Substitutions in a minibinder against TsaE

The target is the tRNA threonylcarbamoyladenosine biosynthesis protein TsaE from Planctomycetaceae.

Target sequence: MPGSESSFPKTWTYTSHDEVETAAIGAAIGRAARAGAVIALVGNLGAGKTRLTRAVAKALEVDEKLVTSPTFVLIQEYAGRLPVFHFDTYRLGSVDEFLDLGVEEYFEAGGVCLIEWADRVAGVLPDDVLRIEIDITGESTRVFKFAAHGPIAQSILNDVTRNVADAHKEG

Starting binder sequence: QFAALEADPEIQRQLRAFIDALLAGEISSDALRALRRAARRHSRSEFRRYVAQQVYQRARAAGIDVGEIRRLVKRLRRQYRRL

Backbone model:
């Protein structure tokens, strides 16, 4: 049997038809998250990045009422089963402004980084990143496109796809 | 975000000494240990995040290229293992 080299990201596409399914995918991500996870959220305004973030954080045992977009403060920290670092890069004027926050130490802190509007800073994210693009495809319908780069992100995505497949099998 | 660290005069004094050495071209182990001691009531994670932010802000203000600052912060990360 030929060996497969994983030089490309692992990808997966999931369609959510309502807020319950979106909350479920967020919960699966939070259960799978582990120390050092960097999760990059991409999508237009109203796509559900903050809603997904809240579901992920809740599954990490953060009080979800504390989870709001840190648009003006840029970084919010929550205490869960791991430290959760929630970034909103929407108002950044440059990638250099992101670096000025000392963000590399957040990636190295052994917590979970949730980065909204992450395309704005893609060039300075670590190599090991779980990218989630959220597309609006209907009134309640969202398509989640996952790309897992590196071993931590791939392990998370493997767990998420398994958990979602198990839930769909009802038997 | 780092209000308690920013408000502590001893931490600020030791930070200035560390940054002055850094801008003169030296990651001073003695200055870093003194700074860590001044901030001993803060977790290692909070301390490291604060110092990295201060290095970026102050080195950028001194005109140092951001790529050089990134390499400097990476070298500093190795020094924390010796504290």
């Amino acid at each position: 049997m030929p060996g497969s080299e994983s030089s490309f990201p692992k990808t997966w596409t999931y369609t959510s038809h309502d807020e319950v399914e979106t909350a479920a995918i967020g919960a699966a991500i939070g259960r799978a998250a582990r120390a050092g996870a960097v999760i990059a959220l991409v999508g237009n305004l109203g796509a559900g990045k903050t809603r997904l973030t809240r579901a992920v954080a809740k599954a990490l045992e953060v009080d979800e009422k504390l989870v709001t977009s840190p648009t003006f403060v840029l970084i919010q920290e929550y205490a869960g089963r791991l430290p959760v670092f929630h970034f909103d890069t929407y108002r950044l004027g440059s990638v250099d402004e992101f670096l000025d926050l000392g963000v590399e130490e957040y990636f190295e802190a052994g917590g979970v980084c949730l980065i909204e509007w992450a395309d704005r800073v893609a060039g300075v994210l670590p190599d090991d990143v779980l990218r989630i693009e959220i597309d609006i495809t209907g009134e309640s319908t969202r398509v989640f496109k996952f790309a897992a780069h590196g071993p931590i992100a791939q392990s998370i995505l493997n767990d998420v796809t398994r958990n979602v497949a198990d839930a769909h099998k009802e038997g | 975000q780092f209000a308690a660290l920013e408000a502590d005069p001893e931490i600020q004094r030791q930070l200035r000494a560390f940054i002055d050495a850094l801008l003169a071209g030296e990651i001073s182990s003695d200055a870093l240990r003194a700074l860590r001691r001044a901030a001993r009531r803060h977790s290692r994670s909070e301390f490291r995040r604060y110092v990295a932010q201060q290095v970026y802000q102050r080195a950028r203000a001194a005109g140092i290229d951001v790529g050089e600052i990134r390499r400097l912060v990476k070298r500093l990360r190795r020094q924390y293992r010796r504290l």

Every structure and change in binding described here was predicted by computation, and none was measured.

The first mutant carried V66→S in a binder loop and ranked worse than the starting design, which remained the reference. The valine had rested against target L99, whereas the serine formed a hydrogen bond with target D96. That bond apparently did not make up for the lost nonpolar contact.

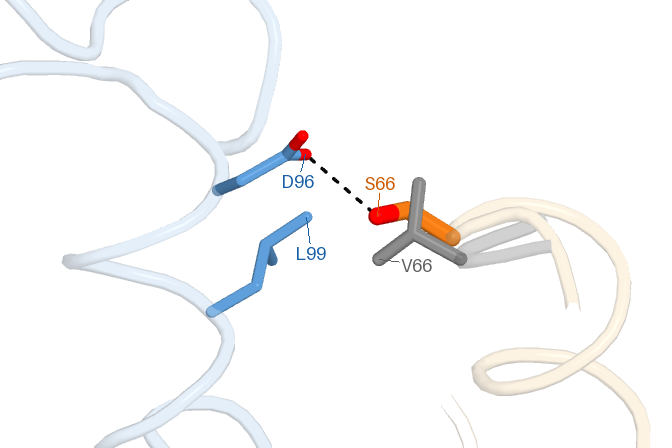
V66→S beside target D96 and L99, with the old side chain in gray, the new one in orange and target residues in blue. The close-ups each come from a single predicted structure, whose polar contacts are dashed; the text goes by what most predictions agree on, which may be fewer bonds.

The mutant R49→Y/R77→K scored far below the reference. Binder R49 had formed a salt bridge with target E77 and lain against target F85, E105 and Y106, while binder R77 had paired with target E105 and touched E108. The mutant could not be placed reliably on the target. Tyrosine removes a positive charge and lysine offers fewer hydrogen bonds than arginine, so either could have been responsible.

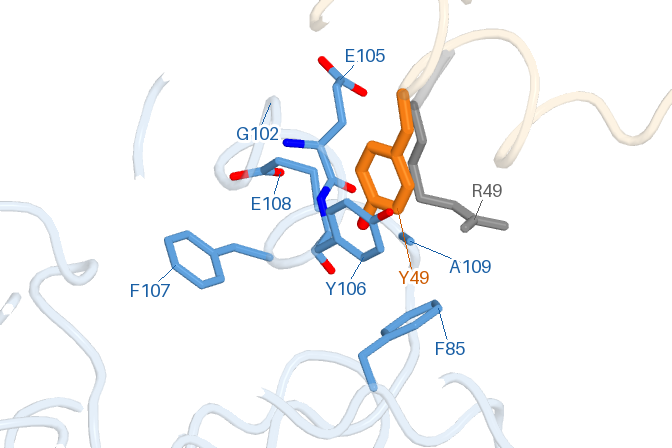
R49→Y, overlaid on the earlier design's pose, with target residues including F85, E105 and Y106.

With Q53→R/L72→Y/V73→Y, the design ranked far worse. In the reference, binder Q53 lay against target L101, binder V73 grazed target E105, and binder L72 had no consistent partner on the target. No dependable complex emerged for the mutant, so the loss could not be traced to any one substitution.

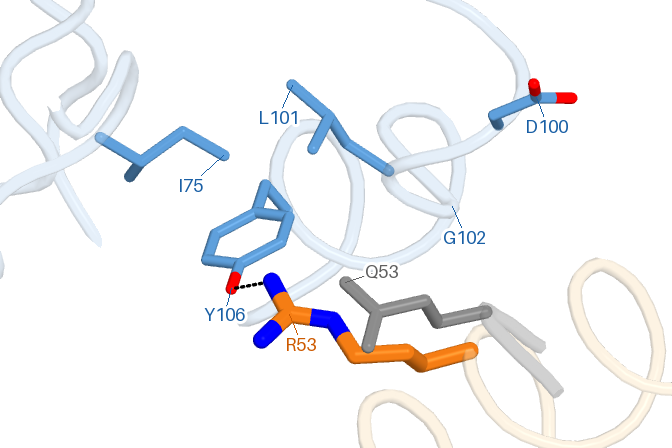
Q53→R with target I75, D100, L101, G102 and Y106.

F18→A made a much poorer predicted binder. F18, in the binder's second helix, had no lasting contact with the target, and the mutant's placement was uncertain, so contacts did not explain the result. Removing a large aromatic side chain may have disturbed the binder's own fold.

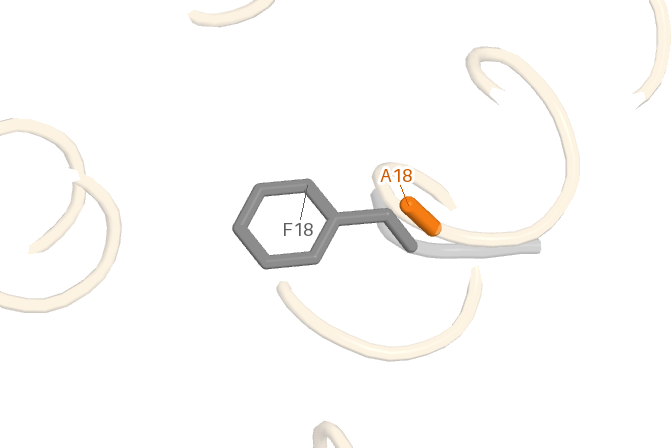
F18→A, with no target residue near enough to be drawn.

The pair Y56→R/V66→R ranked far below the reference. Binder Y56, in the fourth helix, had covered target L99, D100 and G102 and hydrogen-bonded to target E104, while binder V66 also touched target L99. Where the arginines would sit was unresolved. Although the patch is acidic, added charge may have been a poor exchange for aromatic and nonpolar packing.

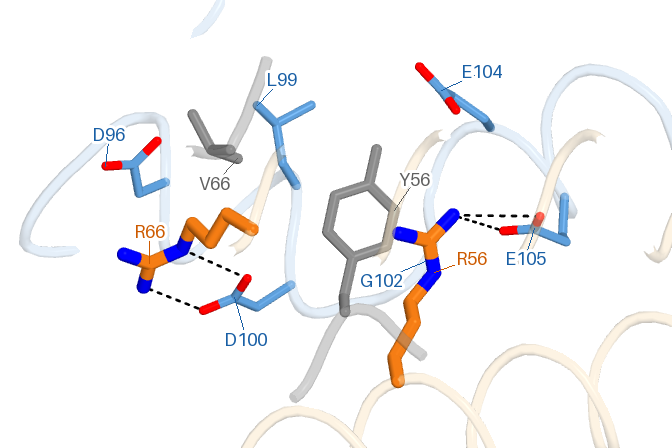
Y56→R/V66→R with target residues including D96, L99, D100 and E104.

F2→W/A52→Q also scored far lower. Binder F2 had only brushed target Y106, and binder A52 had sat against target E105. The mutant had no trustworthy binding arrangement. Both substitutions add bulk, so crowding was a plausible cause, though neither was tested alone.

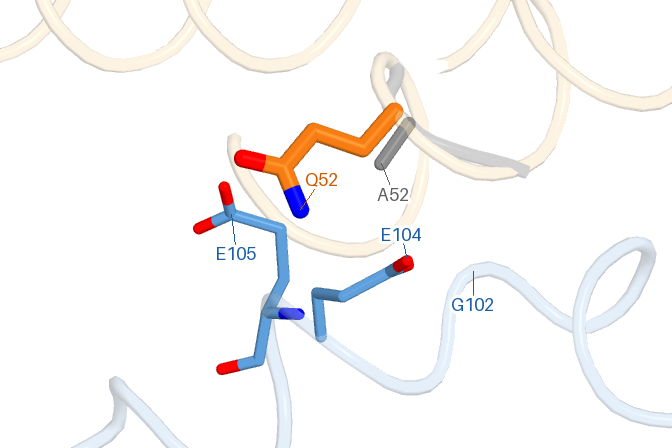
A52→Q, overlaid on the earlier design's pose, with target G102, E104 and E105.

The combination V66→S/V73→Y/Y80→F ranked better and became the reference. Binder S66 hydrogen-bonded to target D100 in place of the valine's contact with target L99. In the binder's fifth helix, V73 and Y80 had scarcely reached target E105. Now Y73 spread over target G102, E104 and E105 and hydrogen-bonded to E105, and F80 settled against that same glutamate. Aromatic rings can cover the carbon portion of a glutamate while leaving its charged tip free for polar partners.

The binder also shifted. Its F2 met target E77, its R48 formed a salt bridge with target E108, and its Q53 hydrogen-bonded to target Y106. Binder A52, Q53 and Y56 lost their packing against target E105, L99 and L101 between them. Since V66→S alone had ranked worse, the gain probably depended on one or both aromatic substitutions.

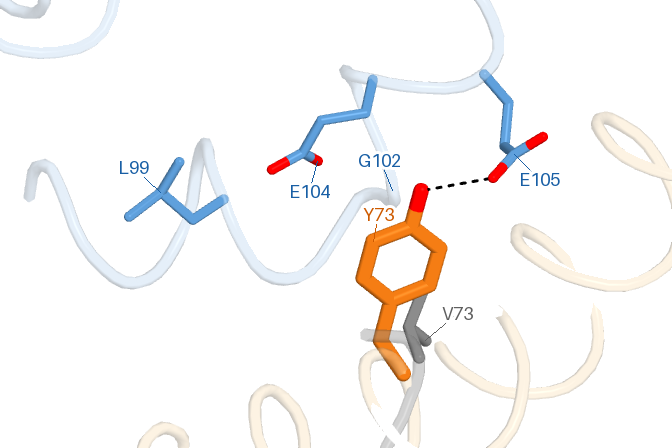
V73→Y, with the old binder overlaid on the new pose, beside target L99, G102, E104 and E105.

A52→T/S66→K/R70→Y was a far poorer predicted binder than this reference. Binder R70 had formed a salt bridge with target E104, touched target L99 and made hydrogen bonds involving backbone atoms with target L99 and D100. Binder S66 had also bonded to target D100, and binder A52 had lain at the edge of contact. The mutant's position was unreliable, but losing that polar network, or crowding position 52, could account for the result.

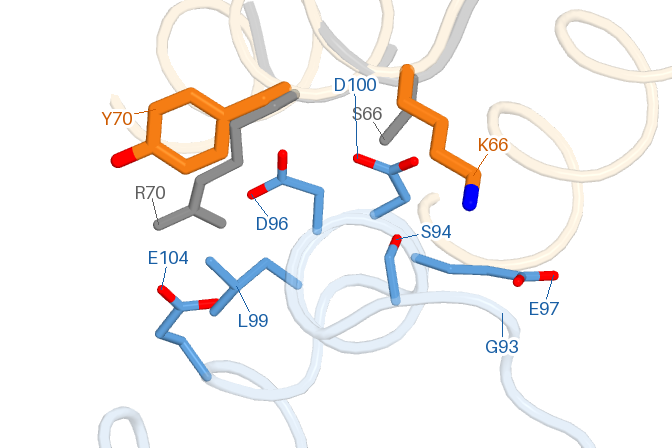
S66→K/R70→Y, overlaid on the earlier design's pose, with target residues including D96, L99, D100 and E104.

R77→E scored far below the reference. The binder's arginine had leaned on target E104 and formed salt bridges with target E105 and E108. No convincing complex was obtained with glutamate, whose negative charge would be expected to repel all three.

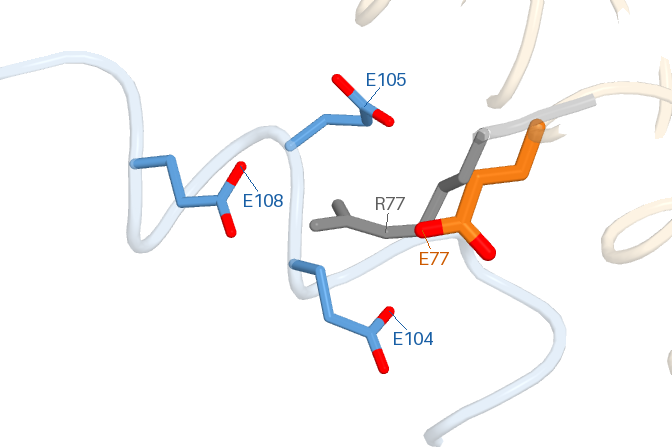
R77→E with target E104, E105 and E108.

At the same position, R77→Y ranked far worse too, again without a reliable placement. A neutral tyrosine cannot replace the salt bridges to target E105 and E108. Together, the two mutants suggested that avoiding repulsion was not enough and that the arginine itself contributed.

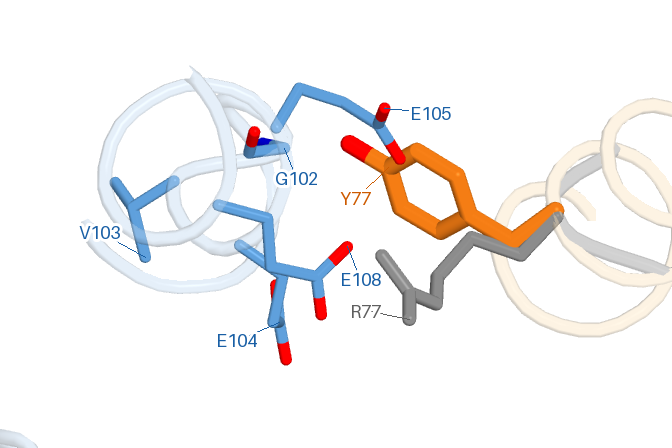
R77→Y, overlaid on the earlier design's pose, with target residues including E104, E105 and E108.

Y56→R on its own gave a much poorer predicted binder. The tyrosine had rested on target D100 and L101. The arginine touched target L99 and D100, bonded to the L99 backbone and formed a salt bridge with target E104. The binder moved, however: its S66 switched from target D100 to D96, and its F2 and Q53 lost their contacts with target E77 and Y106, respectively. Binder R60 gained a salt bridge to target D100 and binder Q53 met target L101, but these gains apparently counted for less than the arrangement the ring had supported.

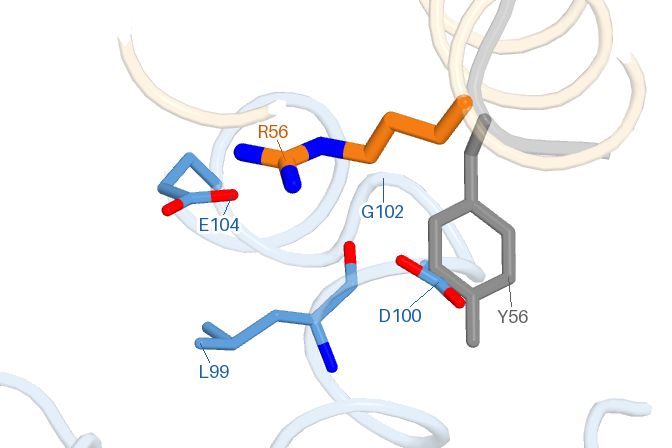
Y56→R, with the old binder overlaid on the new pose, beside target L99, D100, G102 and E104.

The mutant Y73→R ranked worse than the reference. The tyrosine's packing and its hydrogen bond to target E105 gave way to contacts with target L99 and D100, a bond to the L99 backbone and a salt bridge with target E104. Binder R70 lost its own hold on target L99 and E104 and paired with target D96 instead. The new arginine thus seemed mostly to take over a neighbor's partners.

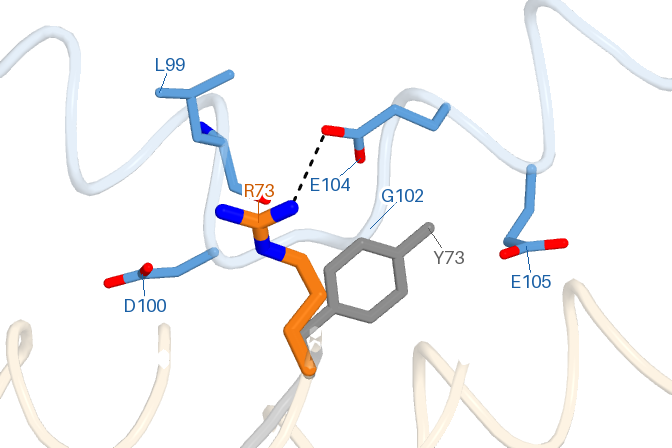
Y73→R with target L99, D100, G102, E104 and E105.

The reversion Y73→V scored far below the reference. Valine has neither the reach to cover target G102, E104 and E105 nor a hydroxyl to bond with E105, and the mutant found no well-defined position. This single substitution showed that the reference depended on binder Y73 even with S66 and F80 present.

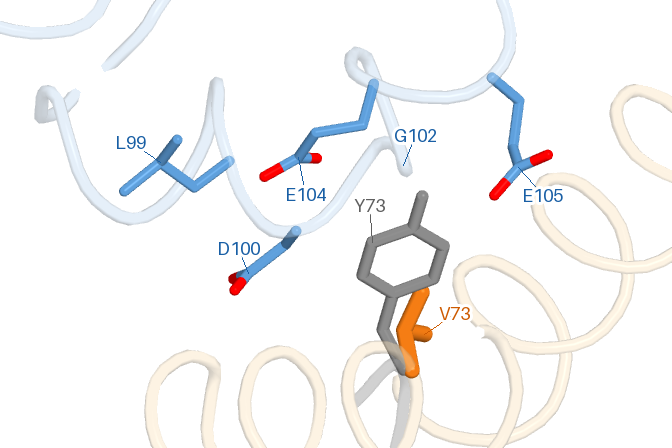
Y73→V, overlaid on the earlier design's pose, with target residues including G102, E104 and E105.

A52→I ranked far worse. The alanine had only skimmed target L101, G102 and E105, whereas isoleucine pressed against E105. Binder R48 lost its salt bridge to target E108, binder R49 its packing on target E105, and binder R70 its bond to the target L99 backbone. New links from binder R70 to target D96 and binder Y73 to target E104 did not compensate. The extra bulk probably unsettled the surrounding contacts.

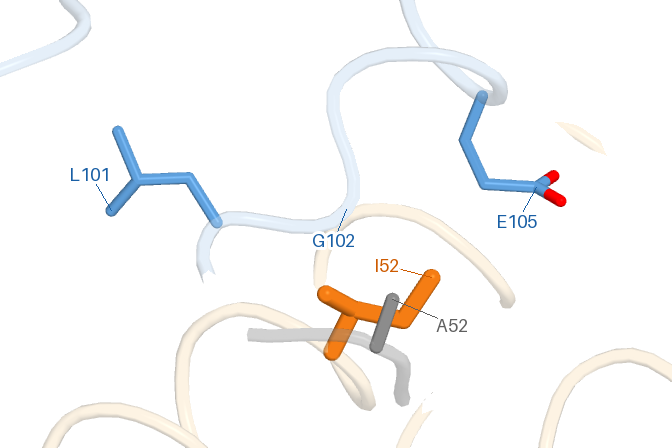
A52→I with target L101, G102 and E105.

D65→P scored above the reference and was carried forward. Neither residue at this binder loop position made sustained contact with the target, although binder Q53 gained a hydrogen bond to the backbone of target L101. The benefit was presumably indirect. Proline may have stiffened the loop next to binder S66, or removing a negative charge may have eased the approach to an acidic surface.

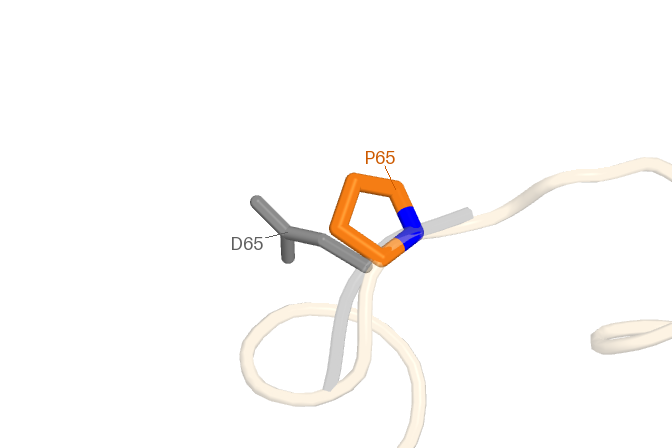
D65→P, with no target residue close enough to be shown.

The double reversion S66→V/Y73→V was a far poorer predicted binder than the proline-bearing reference. Binder V66 lay against target D96 and L99 instead of bonding to D100, and binder V73 hardly reached target E105. Packing seen in the starting design returned at binder A52, Q53 and Y56, but binder R48 lost contacts with target E105 and E108, and binder Q1 lost a bond to the target E77 backbone. This agreed with the earlier result for Y73→V, while leaving the serine's share unknown.

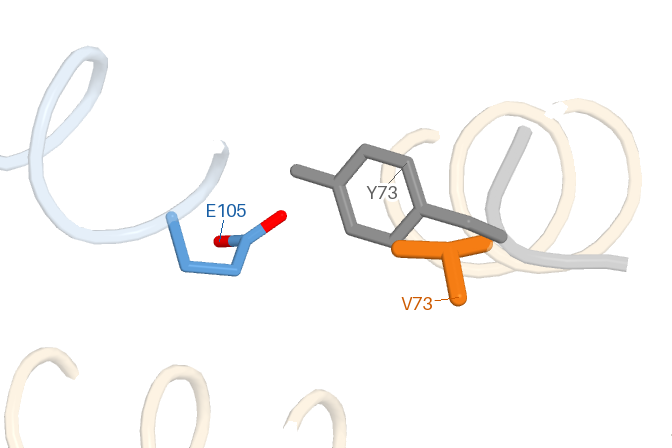
Y73→V, with the old binder overlaid on the new pose, beside target E105.

L35→A/Q53→R ranked better and became the reference. Position 35, in the binder's third helix, had no regular target contact before or after. Binder Q53 had hydrogen-bonded to target Y106 and the L101 backbone, whereas the longer R53 bonded to the backbone of target I75. That reach may have helped, but neither substitution was tested alone. Q53→R had also appeared in a mutant that ranked far worse, so it did not guarantee a gain.

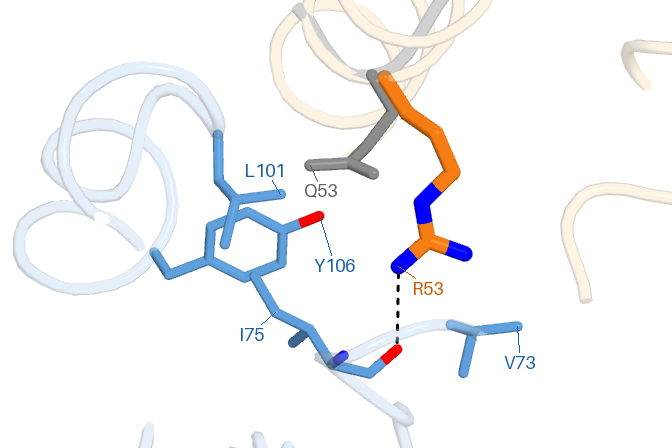
Q53→R with target V73, I75, L101 and Y106.

The best design overall carried L35→A/Q53→R/D65→P/V66→S/V73→Y/Y80→F. It ranked far better than the starting design, and its interface was predicted with confidence.

Final binder sequence: QFAALEADPEIQRQLRAFIDALLAGEISSDALRAARRAARRHSRSEFRRYVARQVYQRARAAGIPSGEIRRLYKRLRRQFRRL

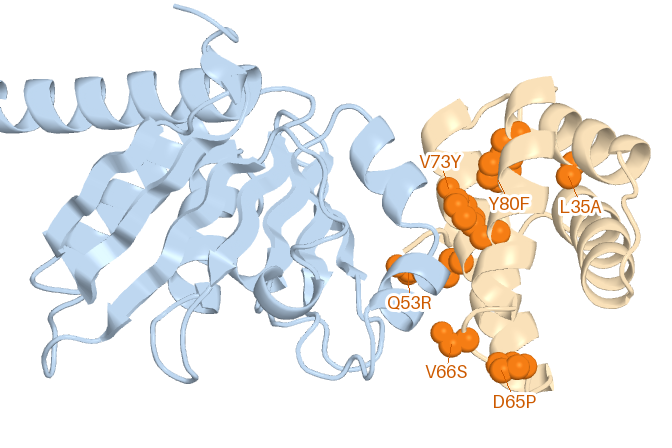
The whole final complex, with the target in pale blue, the binder in pale orange and side chains that differ from the start as orange spheres.

The predictions favored a binder that met this acidic surface with both arginines and aromatic rings. Binder R48 and R77 paired with target E105 and E108, binder R49 with target E77, and binder R70 with target E104. Of these, only R77 was tested by single substitutions, and it tolerated neither glutamate nor tyrosine. Tyrosine was preferred at binder position 56, over target D100 and L101, and at position 73, over target G102, E104 and E105.

Around that core, the predictions favored a small residue at binder position 52 and proline at 65. The best design also had binder S66 bonding to target D100 and the E97 backbone, binder R53 reaching the target I75 backbone, and binder F80 against target E105, although these were favorable only as parts of combinations.

The changes to avoid were removing the positive charge at binder position 77, enlarging A52, shortening Y73 or F18, and exchanging Y56 or Y73 for arginine. Even on an acidic target, a new salt bridge did not improve predicted binding when it replaced a well-seated ring and displaced neighboring contacts.